Mutating a minibinder against a HigA family antitoxin

The starting design is a helical minibinder of 71 residues, modelled with its third and fourth helices against a HigA family addiction module antitoxin from an uncultured Roseobacter species. All structures and binding outcomes here are computed predictions, not measurements.

The target, possibly one domain of the full protein: MIALANPRHPREILSVEFIDKMKLTSKSVADSVFLAEDDIESIIAGTIDFTADLALRLSAFFGTTPDFWTALQQSYDLSLVRGNDRLQAKLGRIVPTMAIDIQRSTPY

The starting design: SMSPEERAEYKREYDELAEQIAEAMRREEGVPVTAEEVAANPSLLWMRAIEMGVDVVIIRRAHKAYKLSLQ

Here is the predicted structure of the unmutated complex.
Amino acid sequence: MIALANPRHPREILSVEFIDKMKLTSKSVADSVFLAEDDIESIIAGTIDFTADLALRLSAFFGTTPDFWTALQQSYDLSLVRGNDRLQAKLGRIVPTMAIDIQRSTPY
Amino acid sequence: SMSPEERAEYKREYDELAEQIAEAMRREEGVPVTAEEVAANPSLLWMRAIEMGVDVVIIRRAHKAYKLSLQ
């Protein structure tokens, strides 16, 4: 996934690129996906994360692929971590397990 | 409902997005991906097109034309 200089959080994409551009409201979206308006507002406000259940409902409603919102959340989370130099240095020191190689080497 | 002319136009938009995304991935990430591979992965296409600043209305109609082309 390409990391942009200023990656956008999925809640901003939901609010700006979908809800606002389609002239919808949090209430109309919530009603259409059988949720409370507060659930949609909390996601947009950033006080709760996208659950798999919510993400699938929004993907179906907006006509995207089913995994769109969960993939966006994952991409955003990974982009923040890639910019963390201390973590990247630690990751470079982690040695992959030999467990799979041992299983392949068993004599049977 | 989408006319035959609109289907052809929006399918070309989908294929063009797939080409642009594949070129960007090859150039910027070194990923050996083809436009055909991107086109066959609509989830990837959606995410990358939004990151490129493409209007979701355009992406949605292009994606619909792609799905119709599979029938």

The center of the interface is hydrophobic. Binder Trp46 lies against target Phe18, Thr64 and Phe68, binder Met47 against target Phe68, Ala71 and Leu72, and binder Ile50 against target Ile13, Phe18 and Phe68. From helix 4, binder Val56 meets target Glu17 and Phe18. Hydrogen bonds join binder Ser43 to target Thr65 and Asp67, and binder Arg60 to the backbone of target Phe62.

Every mutation is made in the binder, on the best design so far, called the working design.

Design 1 is D55R. Binder Asp55, in a loop, only grazes target Lys21. Is predicted binding diminished in this variant?

Result: Yes, diminished, and the starting design stays. The variant cannot be placed on the target with confidence. Turning a negative charge positive beside a lysine may introduce repulsion.

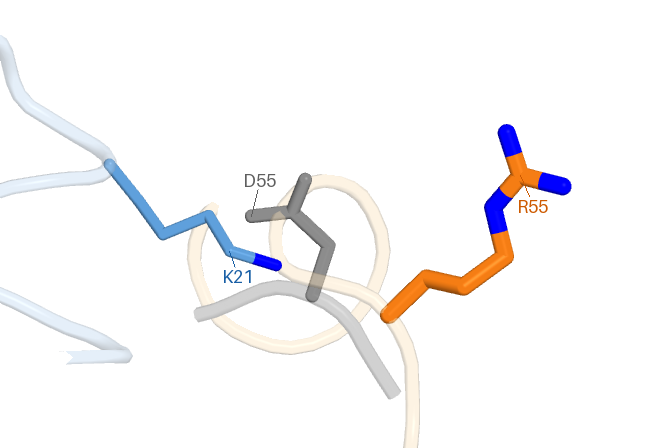
D55R beside target Lys21, with the old side chain in gray, the new one in orange and the target's residues in blue. Only one of the repeated predictions is pictured each time, with dashes for its possible hydrogen bonds; only those that persist from model to model count as bonds in the text.

Design 2 is P42Y. Binder Pro42, in helix 3, makes faint contact with target Thr65. In predicted binding, is this an improvement or a regression?

Result: A regression, with no reliable binding mode, so proline stays. Tyrosine may be too bulky here, or the helix may benefit from proline's rigidity.

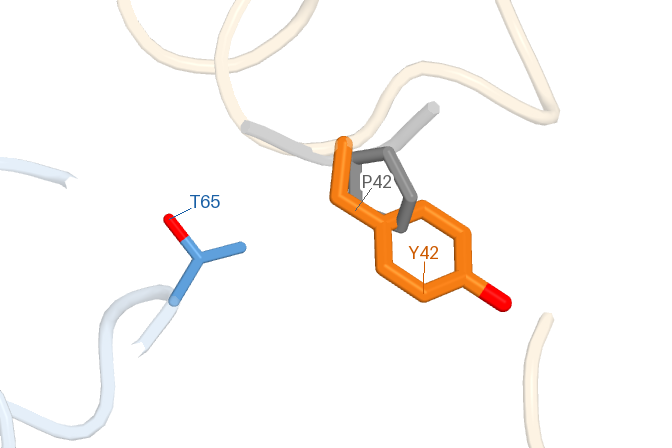
P42Y with target Thr65.

Design 3 is E29W. Binder Glu29 sits in a loop and brushes target Met1. Is the prediction a gain, a loss or a wash?

Result: A loss, and the mutation is dropped. The binder's placement becomes uncertain, which so marginal a contact does not explain.

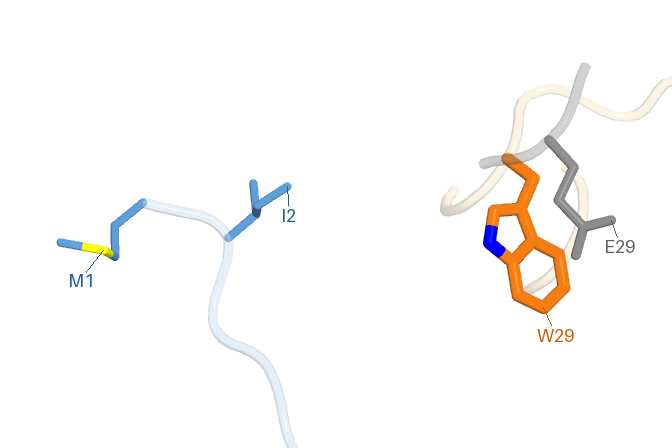
E29W with target Met1 and Ile2.

Design 4 is E28K+E29S. Binder Glu28, in helix 1, lightly touches target Ile2, as binder Glu29 does target Met1. Which tag fits the predicted binding: better, worse or tie?

Result: Worse, and the pair is set aside. No dependable complex emerges. Losing two acids and adding a base may be unfavorable near the target's amino terminus, but this design cannot separate the mutations.

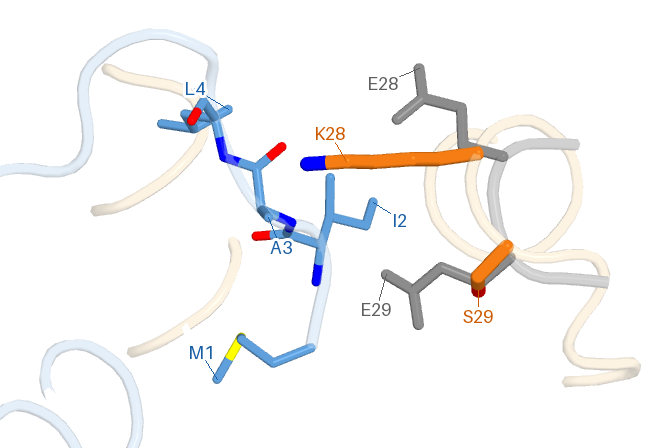
E28K+E29S laid onto the earlier design's pose, with target Met1, Ile2, Ala3 and Leu4.

Design 5 is H63Y. Binder His63, in helix 4, just reaches Gly63 and Thr65 in a target loop. Is binding expected to diminish?

Result: No, it is predicted to be enhanced, and H63Y joins the working design. The tyrosine lies along target Gly63, Thr64 and Thr65, while binder Ser43 loses its packing against Thr65 but keeps its hydrogen bonds. The larger ring probably covers the loop better, helped by glycine leaving the backbone accessible.

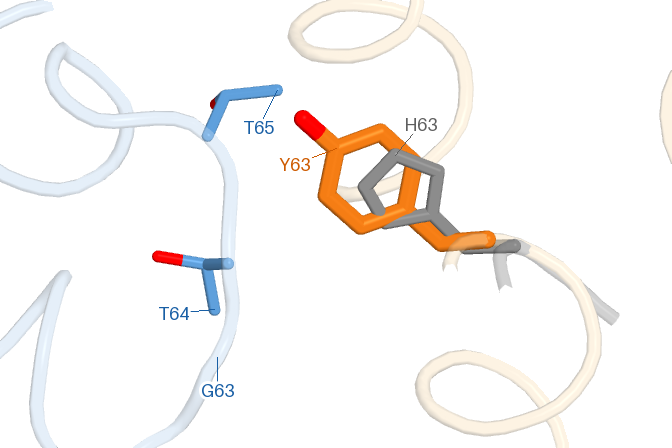
H63Y with target Gly63, Thr64 and Thr65.

Design 6 is S43H. Binder Ser43, in helix 3, hydrogen bonds to target Thr65 and Asp67. Does modelled binding improve or regress?

Result: It regresses, so serine stays. Histidine rests against target Phe68 but makes neither hydrogen bond. A small hydroxyl seems to suit this polar spot better than a ring does.

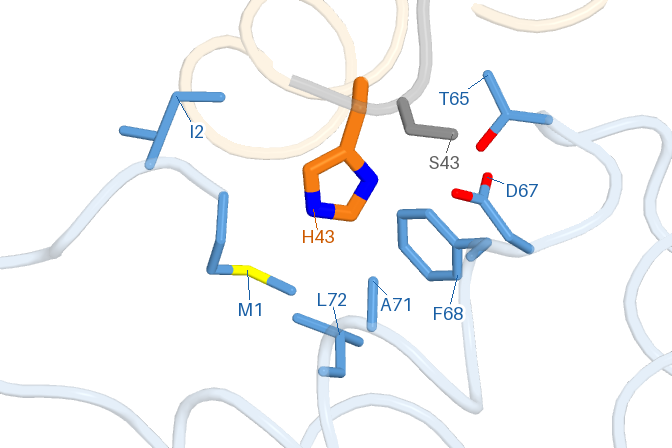
S43H with target residues including Thr65, Asp67 and Phe68.

Design 7 is M25Q. Binder Met25, in helix 1, has no lasting contact with the target. A quick check on predicted binding: gain, loss or wash?

Result: Gain, and M25Q is carried forward. Glutamine hydrogen bonds to the backbone of target Met1. With similar reach to methionine but an amide at its tip, it plausibly helps secure the end of the target chain.

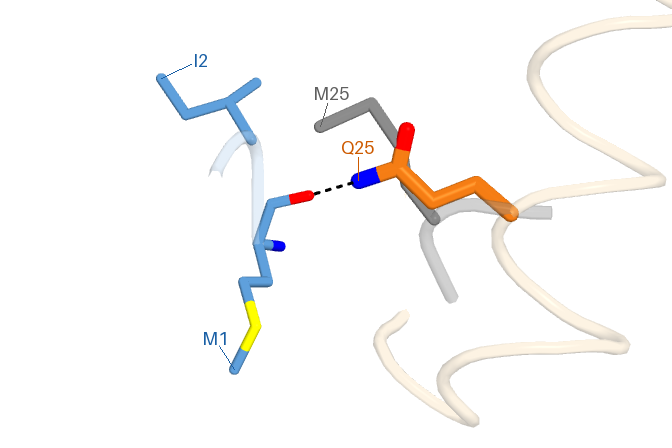
M25Q with target Met1 and Ile2.

Design 8 is V56A. In the working design, binder Val56 nestles against target Glu17, Phe18 and Met22. Is computed binding better, worse or tied?

Result: Far worse, so valine stays. The prediction no longer settles on a trustworthy arrangement. Removing valine's two methyl groups probably leaves a gap against the target helix.

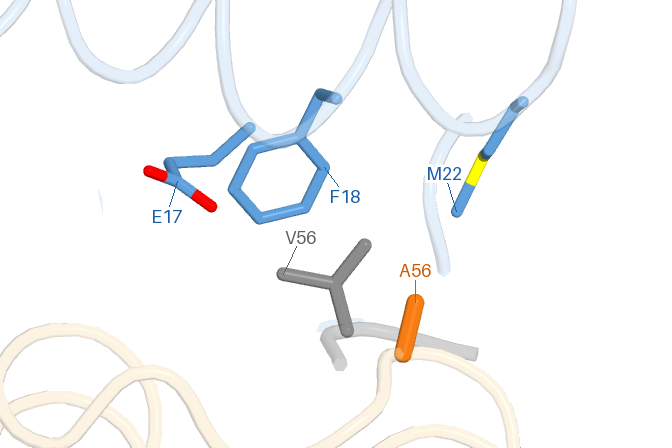
V56A overlaid on the earlier design's pose, with target Glu17, Phe18 and Met22.

Design 9 is L44P+Y63L. Binder Leu44, in helix 3, contacts target Ile2, and binder Tyr63 covers target Thr64 and Thr65. Is predicted binding diminished?

Result: Yes, greatly, and neither mutation is kept. The binder has no convincing position on the target. Proline may disrupt the main binding helix, and leucine lacks tyrosine's flat ring, but their shares of the loss are unknown.

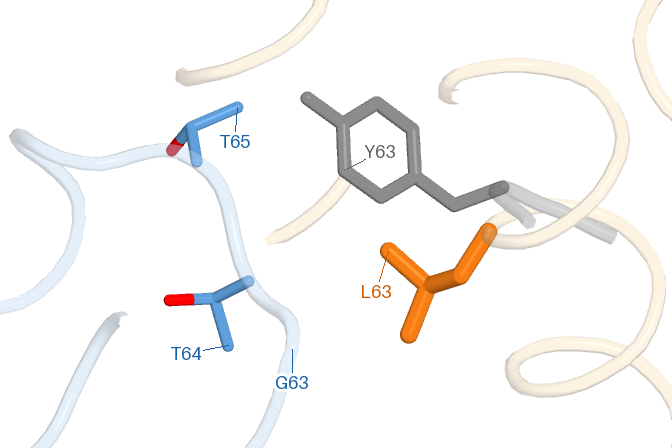
Y63L, with the variant laid onto the earlier design's pose, beside target Gly63, Thr64 and Thr65.

Design 10 is L44Y, which changes only the binder leucine that rests on target Ile2. Is the expected effect on binding an improvement or a regression?

Result: A large regression, so leucine stays. The docking is again uncertain. Position 44 is sensitive by itself, perhaps because its space fits leucine but not a bulkier ring.

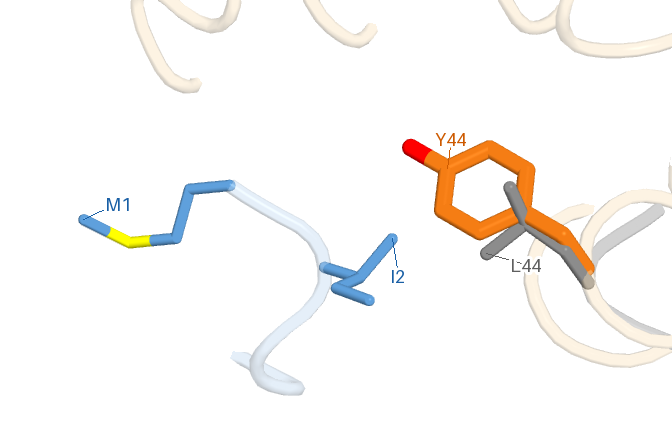
L44Y superimposed on the earlier design's pose, with target Met1 and Ile2.

Design 11 is E29S+M47L. Binder Glu29 skims target Met1, while binder Met47, in helix 3, sits against target Phe68, Ala71 and Leu72. Is this a predicted gain, loss or wash?

Result: A gain, and both mutations enter the working design. Binder Ser29 makes no persistent contact, while Leu47 keeps target Ala71 and Leu72 and trades Phe68 for Ser75. Binder Trp46 now reaches target Thr65, and binder Glu51 and Arg60 hydrogen bond to target Ser75 and the Phe62 backbone, respectively. Binder Ser43 loses its bond to target Thr65, and binder Val56 its contact with target Glu17. Leucine may seat helix 3 more snugly, though neither mutation can be credited alone.

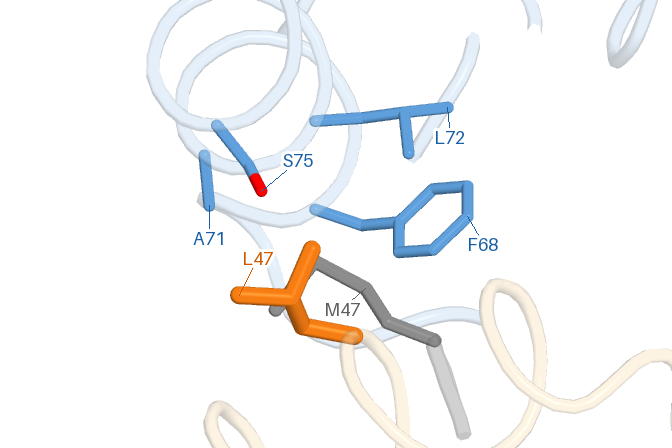
M47L with target Phe68, Ala71, Leu72 and Ser75.

Design 12 is I50M+R60G. Binder Ile50, in helix 3, contacts target Ile13, Phe18 and Phe68, and binder Arg60, in helix 4, bonds to the target's Phe62 backbone. How should predicted binding be tagged: better, worse or tie?

Result: Far worse, and both are discarded. Met50 keeps target Ile13 and Phe68 but not Phe18, Gly60 has no stable contact, and the binder shifts. Binder Leu47, Val56 and Val57 pick up target Phe68, Glu17 and Met22, respectively, while binder Pro42 and Trp46 leave target Thr65 and binder Glu51 loses its bond to target Ser75. The longer methionine may crowd the core, glycine may loosen helix 4, or both.

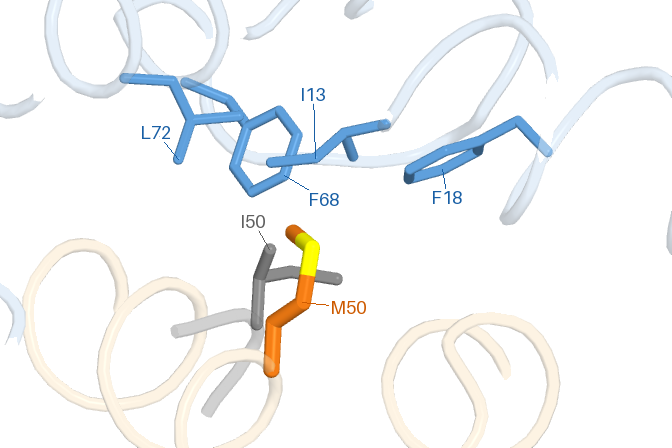
I50M with target Ile13, Phe18, Phe68 and Leu72.

Design 13 is E28K. Binder Glu28 now lies against target Met1 and Ile2 and hydrogen bonds to the Ile2 backbone. Is modelled binding diminished?

Result: Yes, so glutamate stays. Lysine holds no consistent contact, and binder Pro42 parts from target Thr65. A lysine side chain cannot accept a backbone hydrogen bond as glutamate can, which may account for the loss. The same mutation may have hurt design 4.

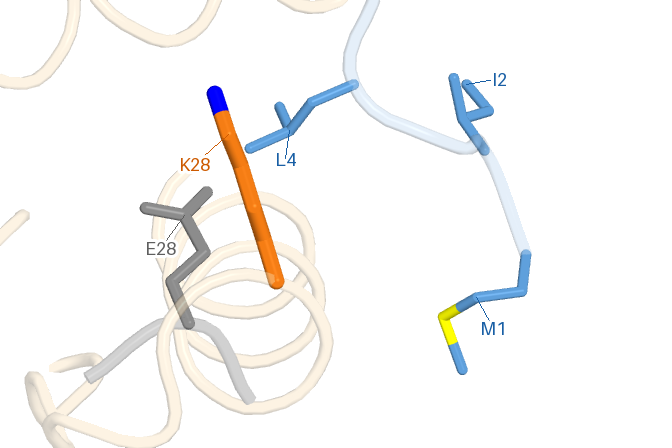
E28K with target Met1, Ile2 and Leu4.

Design 14 is R48Q+R60M. Binder Arg48, in helix 3, has only glancing contact with target Ile2, and binder Arg60 bonds to the backbone of target Phe62. Is predicted binding improved, or does it regress?

Result: Neither; it is about on par, and the working design stands. Gln48 does not engage the target steadily, Met60 leans on target Met22, and binder Tyr63 regains target Gly63. The arginine's hydrogen bond appears replaceable, perhaps offset by the new packing.

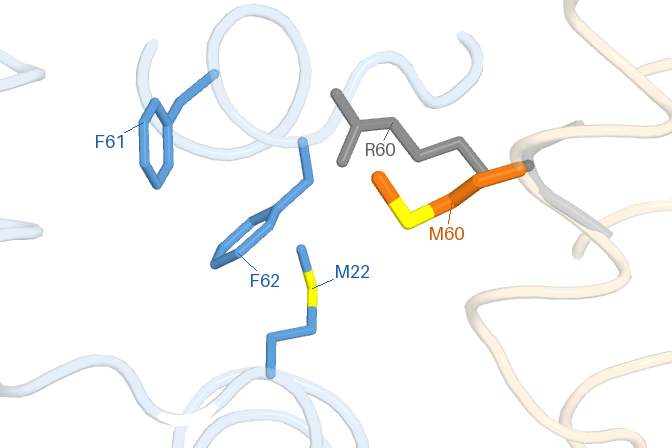
R60M with target Met22, Phe61 and Phe62.

Design 15 is L47Q. Binder Leu47 fits against target Ala71, Leu72 and Ser75. For computed binding, is this a gain, a loss or a wash?

Result: A large loss, with no credible placement, so leucine stays. A polar amide probably finds too few partners on this mostly nonpolar patch, which accommodates both methionine and leucine.

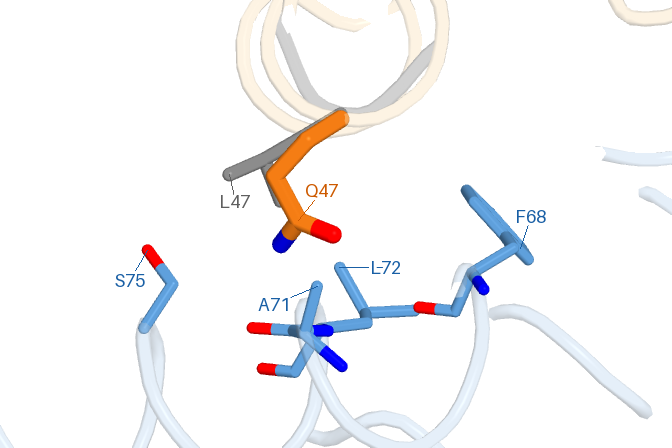
L47Q laid onto the earlier design's pose, with target Phe68, Ala71, Leu72 and Ser75.

Design 16 is I50V. Binder Ile50 sits among target Ile13, Phe18 and Phe68. Is predicted binding better, worse or tied?

Result: Better, and I50V is carried forward. Valine keeps target Ile13 and Phe68 but not Phe18, and binder Arg60 loses its bond to target Phe62. The contacts alone do not explain the gain, although a smaller branched side chain might relieve crowding.

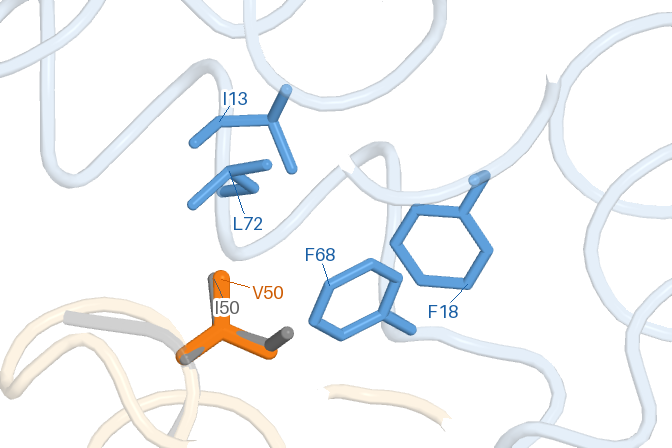
I50V with target Ile13, Phe18, Phe68 and Leu72.

Design 17 is V56A, now on the updated working design, where binder Val56 contacts target Glu17 and Phe18. Is binding predicted to diminish in this setting?

Result: Yes, sharply, and valine stays. As in design 8, the complex cannot be modelled confidently. The same outcome in two backgrounds suggests that alanine is too small here.

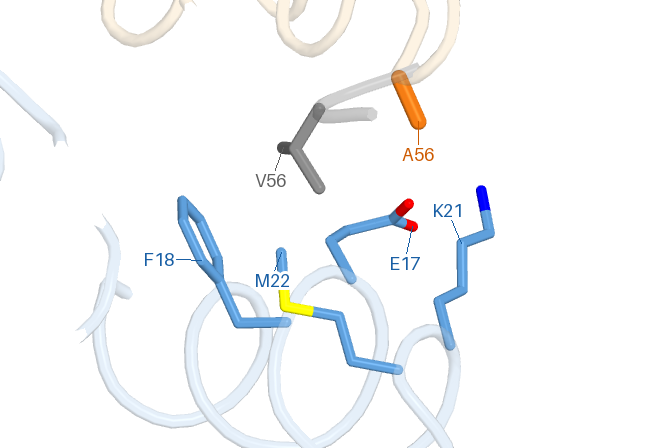
V56A overlaid on the earlier design's pose, with target Glu17, Phe18, Lys21 and Met22.

Design 18 is V56N, which puts an amide where binder Val56 meets target Glu17 and Phe18. In predicted binding, is it an improvement or a regression?

Result: A large regression, and the working design is unchanged. No reliable binding mode is found. Asparagine is close to valine in size but polar, so together with alanine it suggests a need for enough nonpolar bulk.

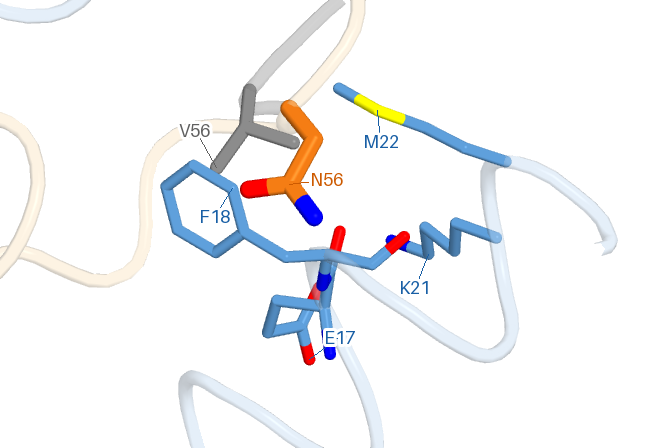
V56N superimposed on the earlier design's pose, with target Glu17, Phe18, Lys21 and Met22.

The best overall is design 16, carrying M25Q+E29S+M47L+I50V+H63Y. It is predicted to bind far better than the starting design, and its interface is modelled with confidence.

Its sequence: SMSPEERAEYKREYDELAEQIAEAQRRESGVPVTAEEVAANPSLLWLRAVEMGVDVVIIRRAYKAYKLSLQ

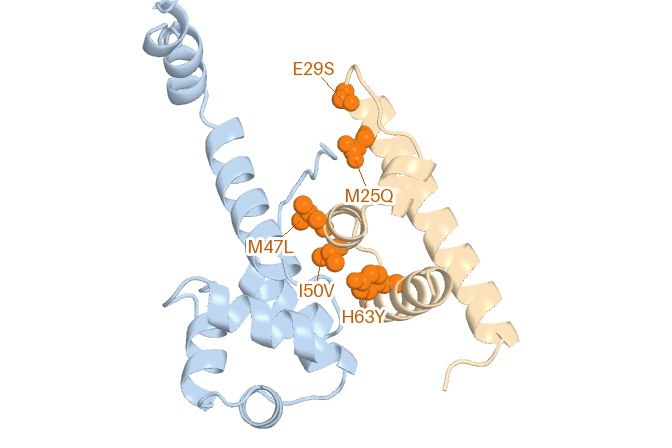
The whole final complex, with the target in pale blue, the binder in pale orange and the side chains that differ from the start as orange spheres.

The predictions favor a binder that covers target Ile13, Phe18, Phe68, Ala71 and Leu72 with closely fitted nonpolar side chains. Binder Trp46, never mutated here, is central, flanked by leucine at 47 and valines at 50 and 56. Bigger is not always better: valine outdoes isoleucine at binder position 50, whereas at binder position 63 tyrosine outdoes histidine against target Thr64 and Thr65.

Around this core, the predictions favor a small hydroxyl at binder position 43, facing target Asp67, and binder Glu51 adds a hydrogen bond to target Ser75. Near the target's amino terminus they favor binder Gln25, Glu28 and Leu44, although contacts there vary: in the final model, binder Ala24, Arg48 and Met52 meet target Ile2, and binder Glu28 meets target Ala3. The hydrogen bond from binder Arg60 appears optional.

The binder changes that the predictions disfavor most are a smaller or polar residue at 56, a polar one at 47, tyrosine at 44, and the pairs that put proline or glycine into a binding helix. They also disfavor positive charges at 28 and 55 and bulky aromatic rings at 29, 42 and 43.